Reading an antibody interface on a NifU-family iron-sulfur cluster assembly protein

The target is a SUF system NifU family Fe-S cluster assembly protein from a candidate division KSB1 bacterium. The binder is an antibody Fv, a heavy and a light variable domain.

Target sequence: MDLDDLYQEIILEHYKEPKNQGTVADANVHVEGRNPFCGDEIKLTMLVQEGIVQDIKFTGSGCAISQSSASVMTEHIKGKRVEEVKKLFEEFGHLVRGEEHMHEQIDDMDELSAFQGVSAFPTRVKCAMLAWNAMKEGIEKELERYAE
Starting binder, heavy then light: VH: QVQLTESGPGLVAPSQSLSITCTVSGFFSKFSFYHWVRQPPGKGLEWLVVIGSNDHKKYNSALKSRLSISKDNSKSQVFLKMNSLQTDDTAMYYCARGHSMAYWGQGTTLTVSS VL: DIELTQSPATLSVTPGDSVSLSCRASQSVDYKLHWYQQKSHESPRLLIKYAKSLQSGIPSRFSGSGSGTDFTLSINSVETEDFGMYFCQQSKRTPRTFGGGTKLEIK

A model of the two together, with the target as the first chain:
């Protein structure tokens, strides 16, 4: 058995028993992401207040990578400041794209490092990033609306 | 600013069990990977076990029958148990954090002697 | 288990020398090879991860190279604080394994 089997177990658990599924009742952010090549769909609702992601939930359908990535994302960004979330978004992007910078932060990425094997499959990078891109877009729109 | 500190019994008789605790100060994450590694006096390092989120764990198969790892997220603690101790289990025991084990504690010495 | 063989066992040098330490794996570990320093009575300190990525806070005189089965740690212009033990470690397969070490000592 190698260390990659541990990562596969983590991904599979998030696919089969996703965290934070549903809709945030008092959400001020509603975003969707869709991968037109494979039909993956993620709907996110978030309550973002005073620069903090107070709550986040998702619904969706798609491959194991897109759904597990959404599940893990919601666990790691709930309760965090938007500045921390933006940093984590960039770090996760480096990880799944196999960029050299991912080595710098791998030991601080916790469970997210389980997705490093995605970089071997370029078509799966889009699946892994689907929820993260939607989340970033939603946060950016809310911050712009607030600054107006 | 993550700091790890091991604590254990120091001296244990043969055939008994080891219990050692790794206490994490600064940031503890229930999503992190925590490892146990040992080093007999004057010898190299031997990886024992890793624990991650939701109780995901992998053991060194050579020692699996004698090892147990667990953690208590509310106390920021990771625990190692080892059964059926013998004199060749005498070593420094370290906990470490991260995929590449970037963060190490100072270690705790275990001596197995009658 | 993947065996890591380090050579030489001991390397005696004068401060200012440049040195290379070898780690050979019994089977390919891709780039999943990491280097540690351990000074007397201290815990291991990570130097290089993924064969060539310098850990934050480690001096740039340390560098790593190689892939697959053959790896090298290089120290350009050894300083007095660099003397001690050096270990490689692979994370490709469970159990994770460490090499037997190279002792870098003052000549």
């Amino acid at each position: 058995m190698d260390l990659d089997d541990l990562y596969q177990e983590i991904i599979l658990e998030h696919y089969k028993e996703p965290k934070n599924q549903g809709t945030v009742a008092d959400a001020n952010v509603h975003v969707e992401g869709r991968n037109p090549f494979c039909g993956d769909e993620i709907k996110l609702t978030m309550l973002v207040q005073e620069g903090i992601v107070q709550d986040i939930k998702f619904t969706g359908s798609g491959c194991a990578i897109s759904q597990s990535s959404a599940s893990v994302m919601t666990e790691h960004i709930k309760g965090k400041r938007v500045e921390e979330v933006k940093k984590l978004f960039e770090e996760f992007g480096h990880l799944v794209r196999g960029e050299e910078h991912m080595h710098e932060q791998i030991d601080d990425m916790d469970e997210l490092s389980a997705f490093q094997g995605v970089s071997a499959f370029p078509t799966r990078v889009k699946c892994a990033m689907l929820a993260w891109n939607a989340m970033k877009e939603g946060i950016e729109k809310e911050l712009e609306r607030y600054a107006e | 600013q993550v700091q790890l500190t091991e604590s254990g019994p120091g001296l244990v008789a043969p055939s008994q069990s080891l219990s050692i605790t790794c206490t994490v100060s600064g940031f503890f994450s229930k999503f992190s990977f925590y490892h146990w590694v040992r080093q007999p006096p004057g010898k190299g390092l031997e990886w024992l076990v890793v624990i991650g989120s939701n109780d995901h764990k992998k053991y060194n198969s050579a020692l699996k029958s004698r090892l147990s790892i667990s953690k208590d997220n509310s106390k920021s603690q990771v625990f190692l148990k080892m059964n059926s101790l013998q004199t060749d289990d005498t070593a420094m025991y370290y906990c470490a954090r991260g995929h590449s084990m970037a963060y190490w504690g100072q270690g705790t010495t275990l001596t197995v002697s009658s | 288990d993947i065996e890591l063989t380090q050579s030489p066992a001991t390397l005696s040098v004068t401060p200012g020398d440049s040195v290379s330490l070898s780690c050979r794996a019994s089977q390919s570990v891709d780039y999943k090879l990491h280097w540690y320093q351990q000074k007397s009575h201290e815990s291991p300190r990570l130097l290089i991860k993924y064969a060539k990525s310098l850990q934050s806070g480690i001096p740039s005189r340390f560098s790593g190279s190689g892939s697959g089965t053959d790896f090298t740690l290089s120290i350009n212009s050894v300083e007095t604080e660099d003397f001690g033990m050096y270990f490689c470690q692979q994370s490709k397969r469970t159990p994770r394994t460490f090499g037997g070490g190279t002792k870098l000592e003052i000549k």

Every structure and every binding outcome here is computed; nothing has been measured. Binder residues carry the prefix H: or L: and are numbered sequentially along each chain. Residues without a prefix belong to the target.

The site is mostly helical and rich in acids: Asp4, Asp5, Glu9, Glu13, Asp107, Asp108, Asp110 and Glu111. Between them lie greasy or aromatic residues such as Leu6, Tyr7, Ile10 and Ile106. In the starting model the heavy chain covers most of this surface, with H:Phe31 and H:Phe33 packing and H:Lys58 and H:Arg97 pairing with acids. The light chain reaches the target's first residues and the stretch around His103. The starting design is the first "current lead", and each mutant is compared with the lead of its moment.

Q: Does L:K52Y, in CDR-L2, compromise recognition of the target?
A: No, predicted recognition is essentially unaffected, and the current lead stays. L:Lys52 only grazes Glu100, while L:Tyr52 packs against it. Elsewhere, L:Thr94 loses its backbone pairing with Met1. Perhaps the tyrosine's extra surface merely offsets the loss of a positive charge near an acid.

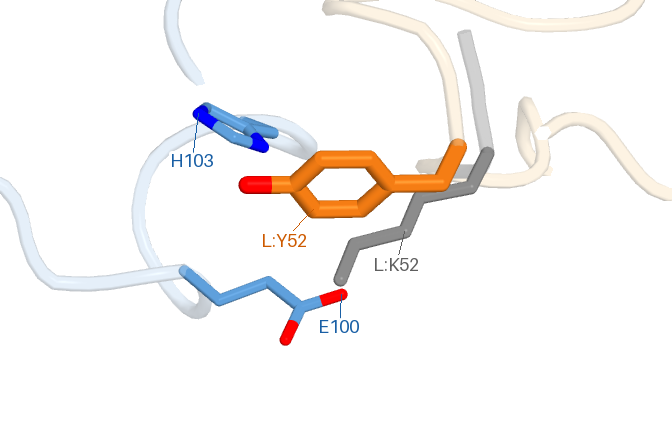
Close-up of L:K52Y with target residues Glu100 and His103; the old side chain is gray, the new one orange and the target blue. These views use one predicted model apiece and draw its polar contacts as dashes; the description keeps to bonds found in a majority of the models.

Q: Choose one label for the mutant joining H:H56Y (CDR-H2), H:H99T (CDR-H3) and L:D30I (CDR-L1): beneficial, detrimental or neutral.
A: Neutral, by prediction; the lead stays. H:Tyr56 keeps packing on Leu6, Glu9 and Ile10 but gives up the hydrogen bond to Glu13. H:Thr99 leaves Tyr7 and hydrogen-bonds to Ser113 instead. L:30 has no steady contact either way. Gains and losses may cancel, but the mixture can't say which mutation does what.

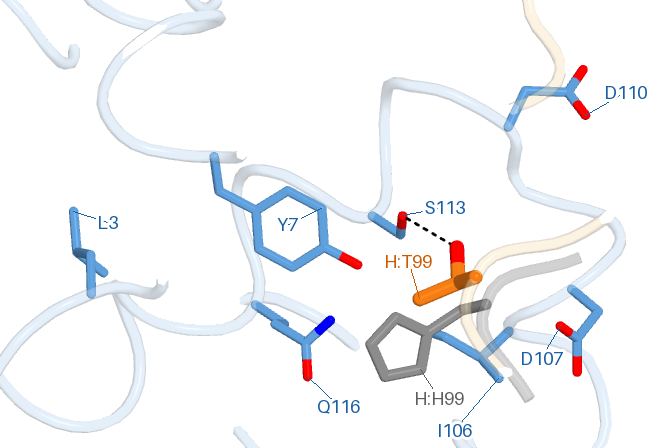
Close-up of H:H99T with target residues Leu3, Tyr7, Ile106, Asp107, Asp110, Ser113 and Gln116.

Q: Do H:F33G (CDR-H1) and H:Y103K (CDR-H3), made together, do anything to binding at all?
A: Yes, they weaken it greatly in the prediction, and the lead stays. H:Phe33 packs across Leu6, Tyr7, Ile10, Asp110 and Glu111; H:Tyr103 packs on and hydrogen-bonds to Asp108. The mutant's modelled complex is too uncertain to read contacts from. Glycine has no side chain to fill phenylalanine's place, a likely part of the problem, though the two mutations aren't separated.

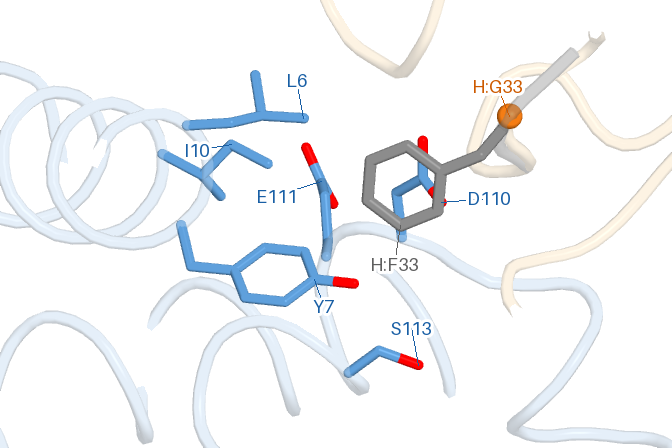
Close-up of H:F33G with target residues Leu6, Tyr7, Ile10, Asp110, Glu111 and Ser113.

Q: Does H:H99T, alone this time in CDR-H3, compromise recognition?
A: No, predicted recognition improves, and this mutant becomes the current lead. H:His99 contacts Tyr7 and Ile106; H:Thr99 packs on Ile106 and Ser113 and hydrogen-bonds to Ser113. The loop's backbone bond to Asp107 survives. H:Arg97 also gains a salt bridge with Asp108. A small side chain with a hydroxyl plausibly suits the spot beside Ser113.

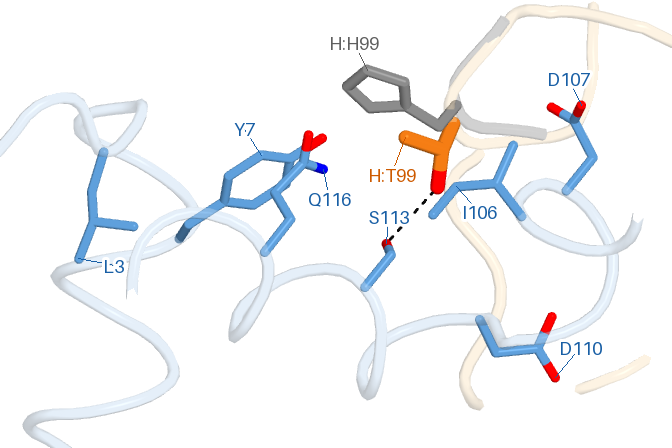
Close-up of H:H99T with target residues Leu3, Tyr7, Ile106, Asp107, Asp110, Ser113 and Gln116.

Q: Choose one label for H:S100D, next door in CDR-H3: beneficial, detrimental or neutral.
A: Detrimental, by prediction; the lead stays. H:Ser100 bonds to Asp107 through both backbone and side chain. H:Asp100 loses both bonds and sits only loosely near Gln105, while H:Ser29 and H:Ser32 lose their bonds to Asp110. Repulsion between two acids, the new one and Asp107, is a likely cause.

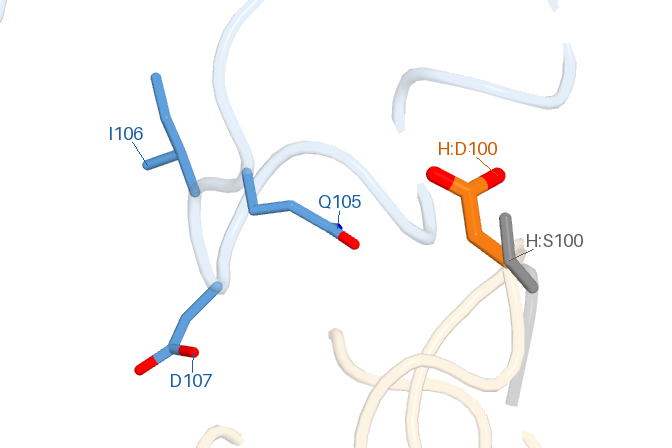
Close-up of H:S100D with target residues Gln105, Ile106 and Asp107.

Q: Does H:H56R, in CDR-H2, do anything to binding at all?
A: Not really; it is predicted neutral, and the lead stays. H:His56 packs on Glu9, Ile10 and Glu13 and hydrogen-bonds to Glu13. H:Arg56 forms salt bridges with Glu13 and Glu111, but H:Ser32 loses its bond to Asp110 and H:Arg97 its bridge to Asp108. The new charge pairs may simply pay for those losses.

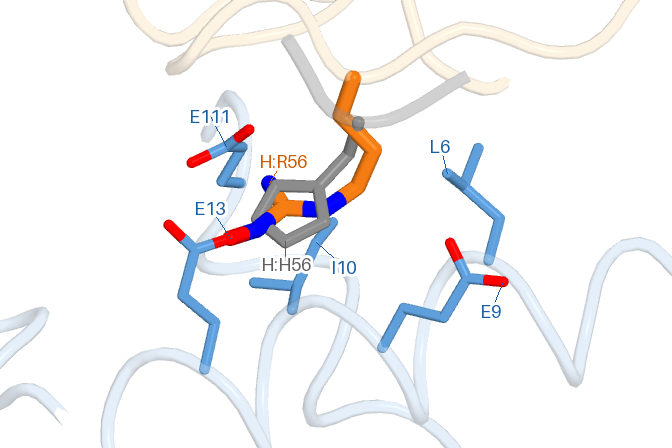
Close-up of H:H56R with target residues Leu6, Glu9, Ile10, Glu13 and Glu111.

Q: Does the mutant with H:F31Q (CDR-H1), H:H56L (CDR-H2) and L:Y50F (CDR-L2) compromise recognition?
A: Yes, predicted recognition is badly compromised, and the lead stays. H:Gln31 keeps its backbone pairing with Glu111 but no longer packs on Glu75 or Glu111. H:Leu56 touches only Ile10, losing its bond to Glu13. L:Phe50 packs on His103 and Ile106 just as the tyrosine does. Leucine's lack of polarity among glutamates may contribute, but the blame can't be divided.

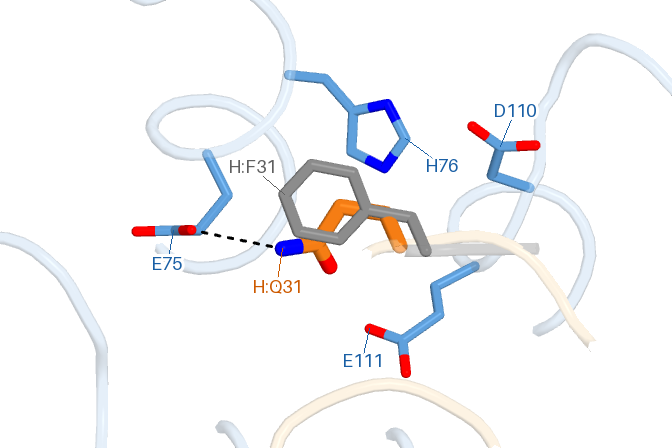
Close-up of H:F31Q with target residues Glu75, His76, Asp110 and Glu111.

Q: Choose one label for H:F33P (CDR-H1), H:K58L (CDR-H2) and L:Y50E (CDR-L2) together: beneficial, detrimental or neutral.
A: Strongly detrimental, by prediction; the lead stays. Before the change, H:Phe33 packs broadly, H:Lys58 bridges to Glu9 and L:Tyr50 packs on His103 and Ile106. Afterwards the model gives no dependable placement, so the new contacts are unknown. Losing the positive charge opposite Glu9 is one plausible cost among three.

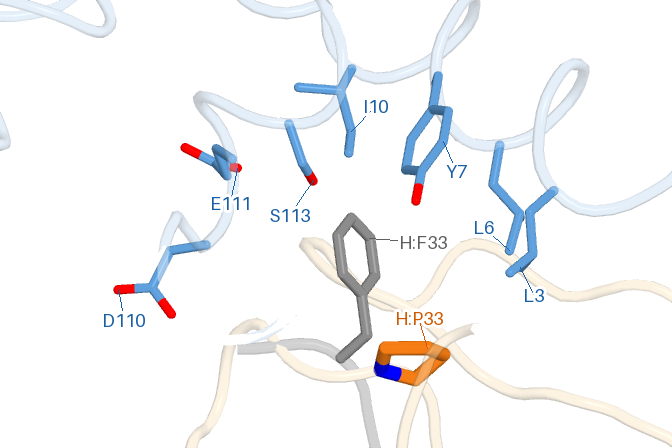
Close-up of H:F33P with target residues Leu3, Leu6, Tyr7, Ile10, Asp110, Glu111 and Ser113.

Q: Do H:R97Y (CDR-H3), L:D30W (CDR-L1) and L:K92Y (CDR-L3) do anything to binding at all?
A: Yes, together they are predicted to weaken it, and the lead stays. H:Arg97 bridges to Asp108 and Asp110, and L:Lys92 to Asp2; both tyrosines lose those bridges. L:Asp30, an acid near Asp2, becomes a tryptophan packing on Met1 and Ala120. The added aromatic contact probably doesn't repay two lost positive charges.

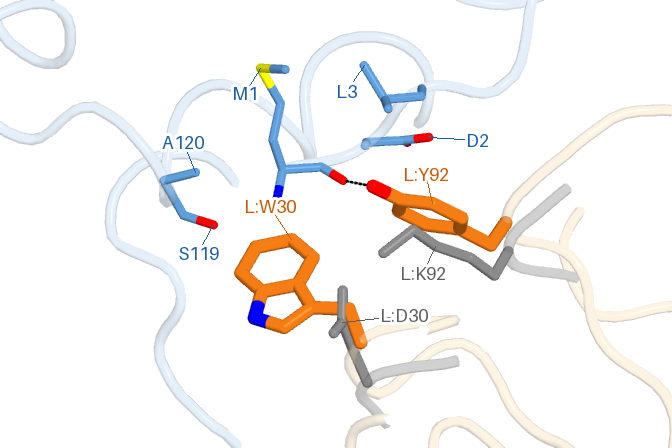
Close-up of L:K92Y and L:D30W with target residues Met1, Asp2, Leu3, Ser119 and Ala120.

Q: Does the mutant with H:V50L and H:K58T (both CDR-H2) and L:K32D (CDR-L1) compromise recognition?
A: Yes, the prediction is worse, and the lead stays. H:Leu50 packs on Leu6 as valine does. H:Thr58 loses the bridge to Glu9 and most of its packing. L:Lys32 bonds to the backbone of Asp2, whereas L:Asp32 bonds to Gln116. Removing positive charge from an acidic surface fits the result, without isolating either lysine.

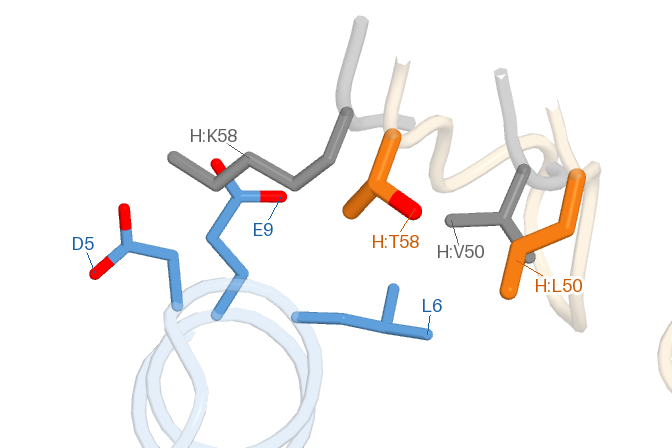
Close-up of H:K58T and H:V50L with target residues Asp5, Leu6 and Glu9.

Q: Choose one label for H:F33L, a single mutation in CDR-H1: beneficial, detrimental or neutral.
A: Detrimental, by prediction; the lead stays. H:Leu33 still packs on Leu6 and Tyr7 but loses Ile10, Asp110 and Glu111. Bonds from H:Arg97, H:Met101 and H:Tyr103 to the nearby aspartates go too. The likely reason is that leucine is smaller than phenylalanine and lacks its flat ring.

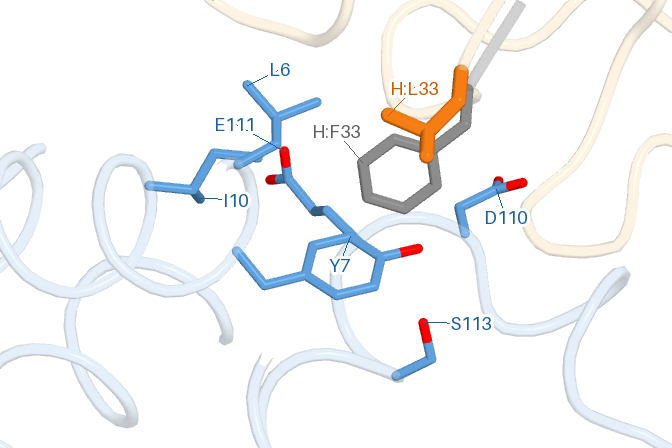
Close-up of H:F33L with target residues Leu6, Tyr7, Ile10, Asp110, Glu111 and Ser113.

Q: Do H:S29R (CDR-H1), H:K58R (CDR-H2) and H:G98S (CDR-H3) do anything to binding at all?
A: Yes, together they are predicted to strengthen it, and all three join the current lead. H:Arg29 adds a salt bridge to Asp110 and a bond to the backbone of Asp108. H:Arg58 keeps the bridge to Glu9. H:Ser98 hydrogen-bonds to Asp107, which glycine only grazes. More positive charge and polarity facing acids probably helps, but no single mutation earns the credit.

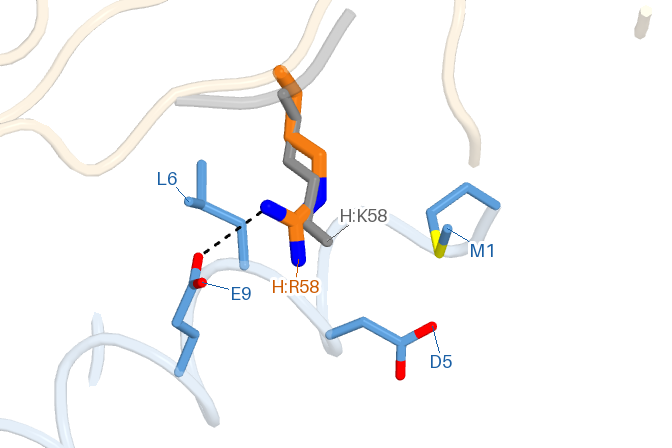
Close-up of H:K58R with target residues Met1, Asp5, Leu6 and Glu9.

Q: Does the mutant with H:R29S (CDR-H1), H:S98G and H:T99H (both CDR-H3) compromise recognition?
A: Yes, predicted recognition is worse, and the lead stays. All three positions return to their starting residues, while H:Arg58 remains. H:Ser29 keeps a bond to Asp110 but no salt bridge, H:Gly98 loses its bond to Asp107, and H:His99 swaps Ser113 for Tyr7. The lost charge pair is a reasonable suspect, alongside the other two changes.

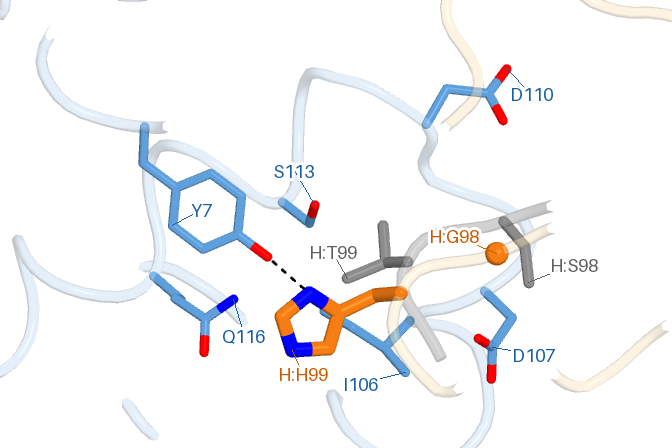
Close-up of H:T99H and H:S98G with target residues Tyr7, Ile106, Asp107, Asp110, Ser113 and Gln116.

Q: Choose one label for H:G52A (CDR-H2) with L:R93S (CDR-L3): beneficial, detrimental or neutral.
A: Beneficial, by prediction; both mutations enter the current lead. H:Ala52 comes lightly against Ile10 and Glu111, where glycine has no steady contact. L:Arg93 packs on Met1; L:Ser93 only skims Met1, Asp2 and Leu3. Nearby, H:Ser53 gains a backbone bond to Glu111 and H:His56 a bond to Glu9. These gains may explain the result, but the pair isn't separated.

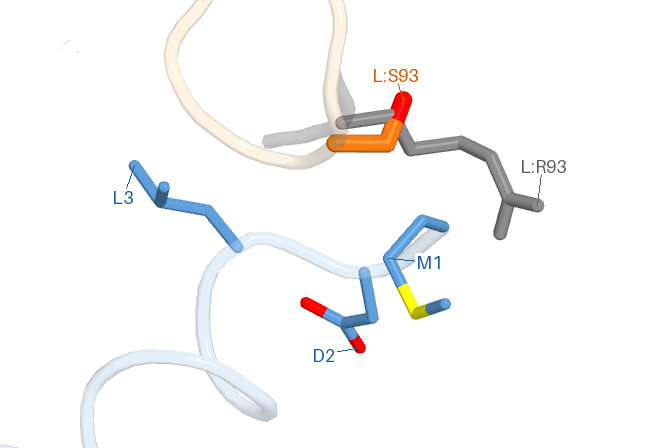
Close-up of L:R93S with target residues Met1, Asp2 and Leu3.

Q: Do H:A52L (CDR-H2) and H:S100R (CDR-H3) do anything to binding at all?
A: Yes, they are predicted to weaken it greatly, and the lead stays. H:Leu52 packs on Leu6 and Ile10, and H:Arg100 gains a salt bridge with Asp107. Yet H:His56 loses its packing on Ile10 and Glu13, and H:Ser53 its backbone bond to Glu111. Leucine's bulk may crowd its neighbors, but these contacts don't fully explain so large a drop.

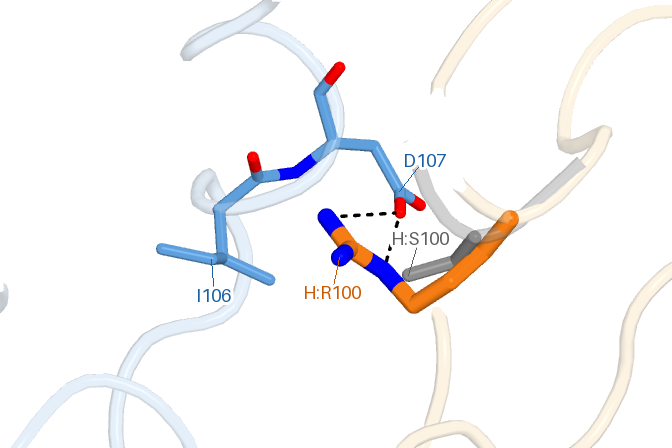
Close-up of H:S100R with target residues Ile106 and Asp107.

The overall best is therefore the lead carrying H:S29R, H:G52A, H:K58R, H:G98S, H:H99T and L:R93S. It is predicted to be far better than the starting design, with a confidently modelled interface.

Final binder, heavy then light: VH: QVQLTESGPGLVAPSQSLSITCTVSGFFRKFSFYHWVRQPPGKGLEWLVVIASNDHKRYNSALKSRLSISKDNSKSQVFLKMNSLQTDDTAMYYCARSTSMAYWGQGTTLTVSS VL: DIELTQSPATLSVTPGDSVSLSCRASQSVDYKLHWYQQKSHESPRLLIKYAKSLQSGIPSRFSGSGSGTDFTLSINSVETEDFGMYFCQQSKSTPRTFGGGTKLEIK

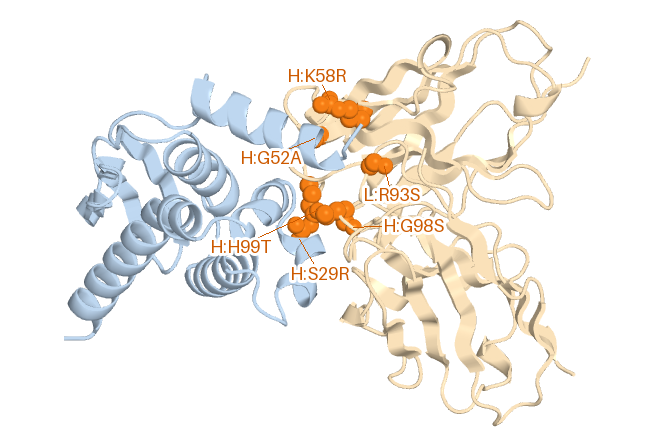
The whole final complex, with the target pale blue, the binder pale orange and the side chains that differ from the start shown as orange spheres.

What does this target want from a binder? The predictions favor a large aromatic at H:33, over Leu6, Tyr7, Ile10 and Glu111: leucine alone is worse, and glycine and proline appear only in mutants that fail badly. They favor threonine at H:99, beside Ile106 and Ser113, and serine rather than aspartate at H:100, against Asp107.

Positive charge suits the acidic surface. Arginine or lysine at H:58 faces Glu9, and arginine at H:97 faces Asp110; mutants lacking either charge do worse, though always with other changes present. Arginine at H:29 and serine at H:98 look helpful as part of a group. On the light chain, lysines at L:32 and L:92 are best kept, with the same caution.

At H:56, histidine and arginine perform alike, while leucine appears only in a poor combination. Alanine at H:52 is favored together with serine at L:93; leucine at H:52 is a risk. Above all, avoid placing acids against the target's acids, shrinking H:Phe33, or trusting a new contact to make up for those lost around it.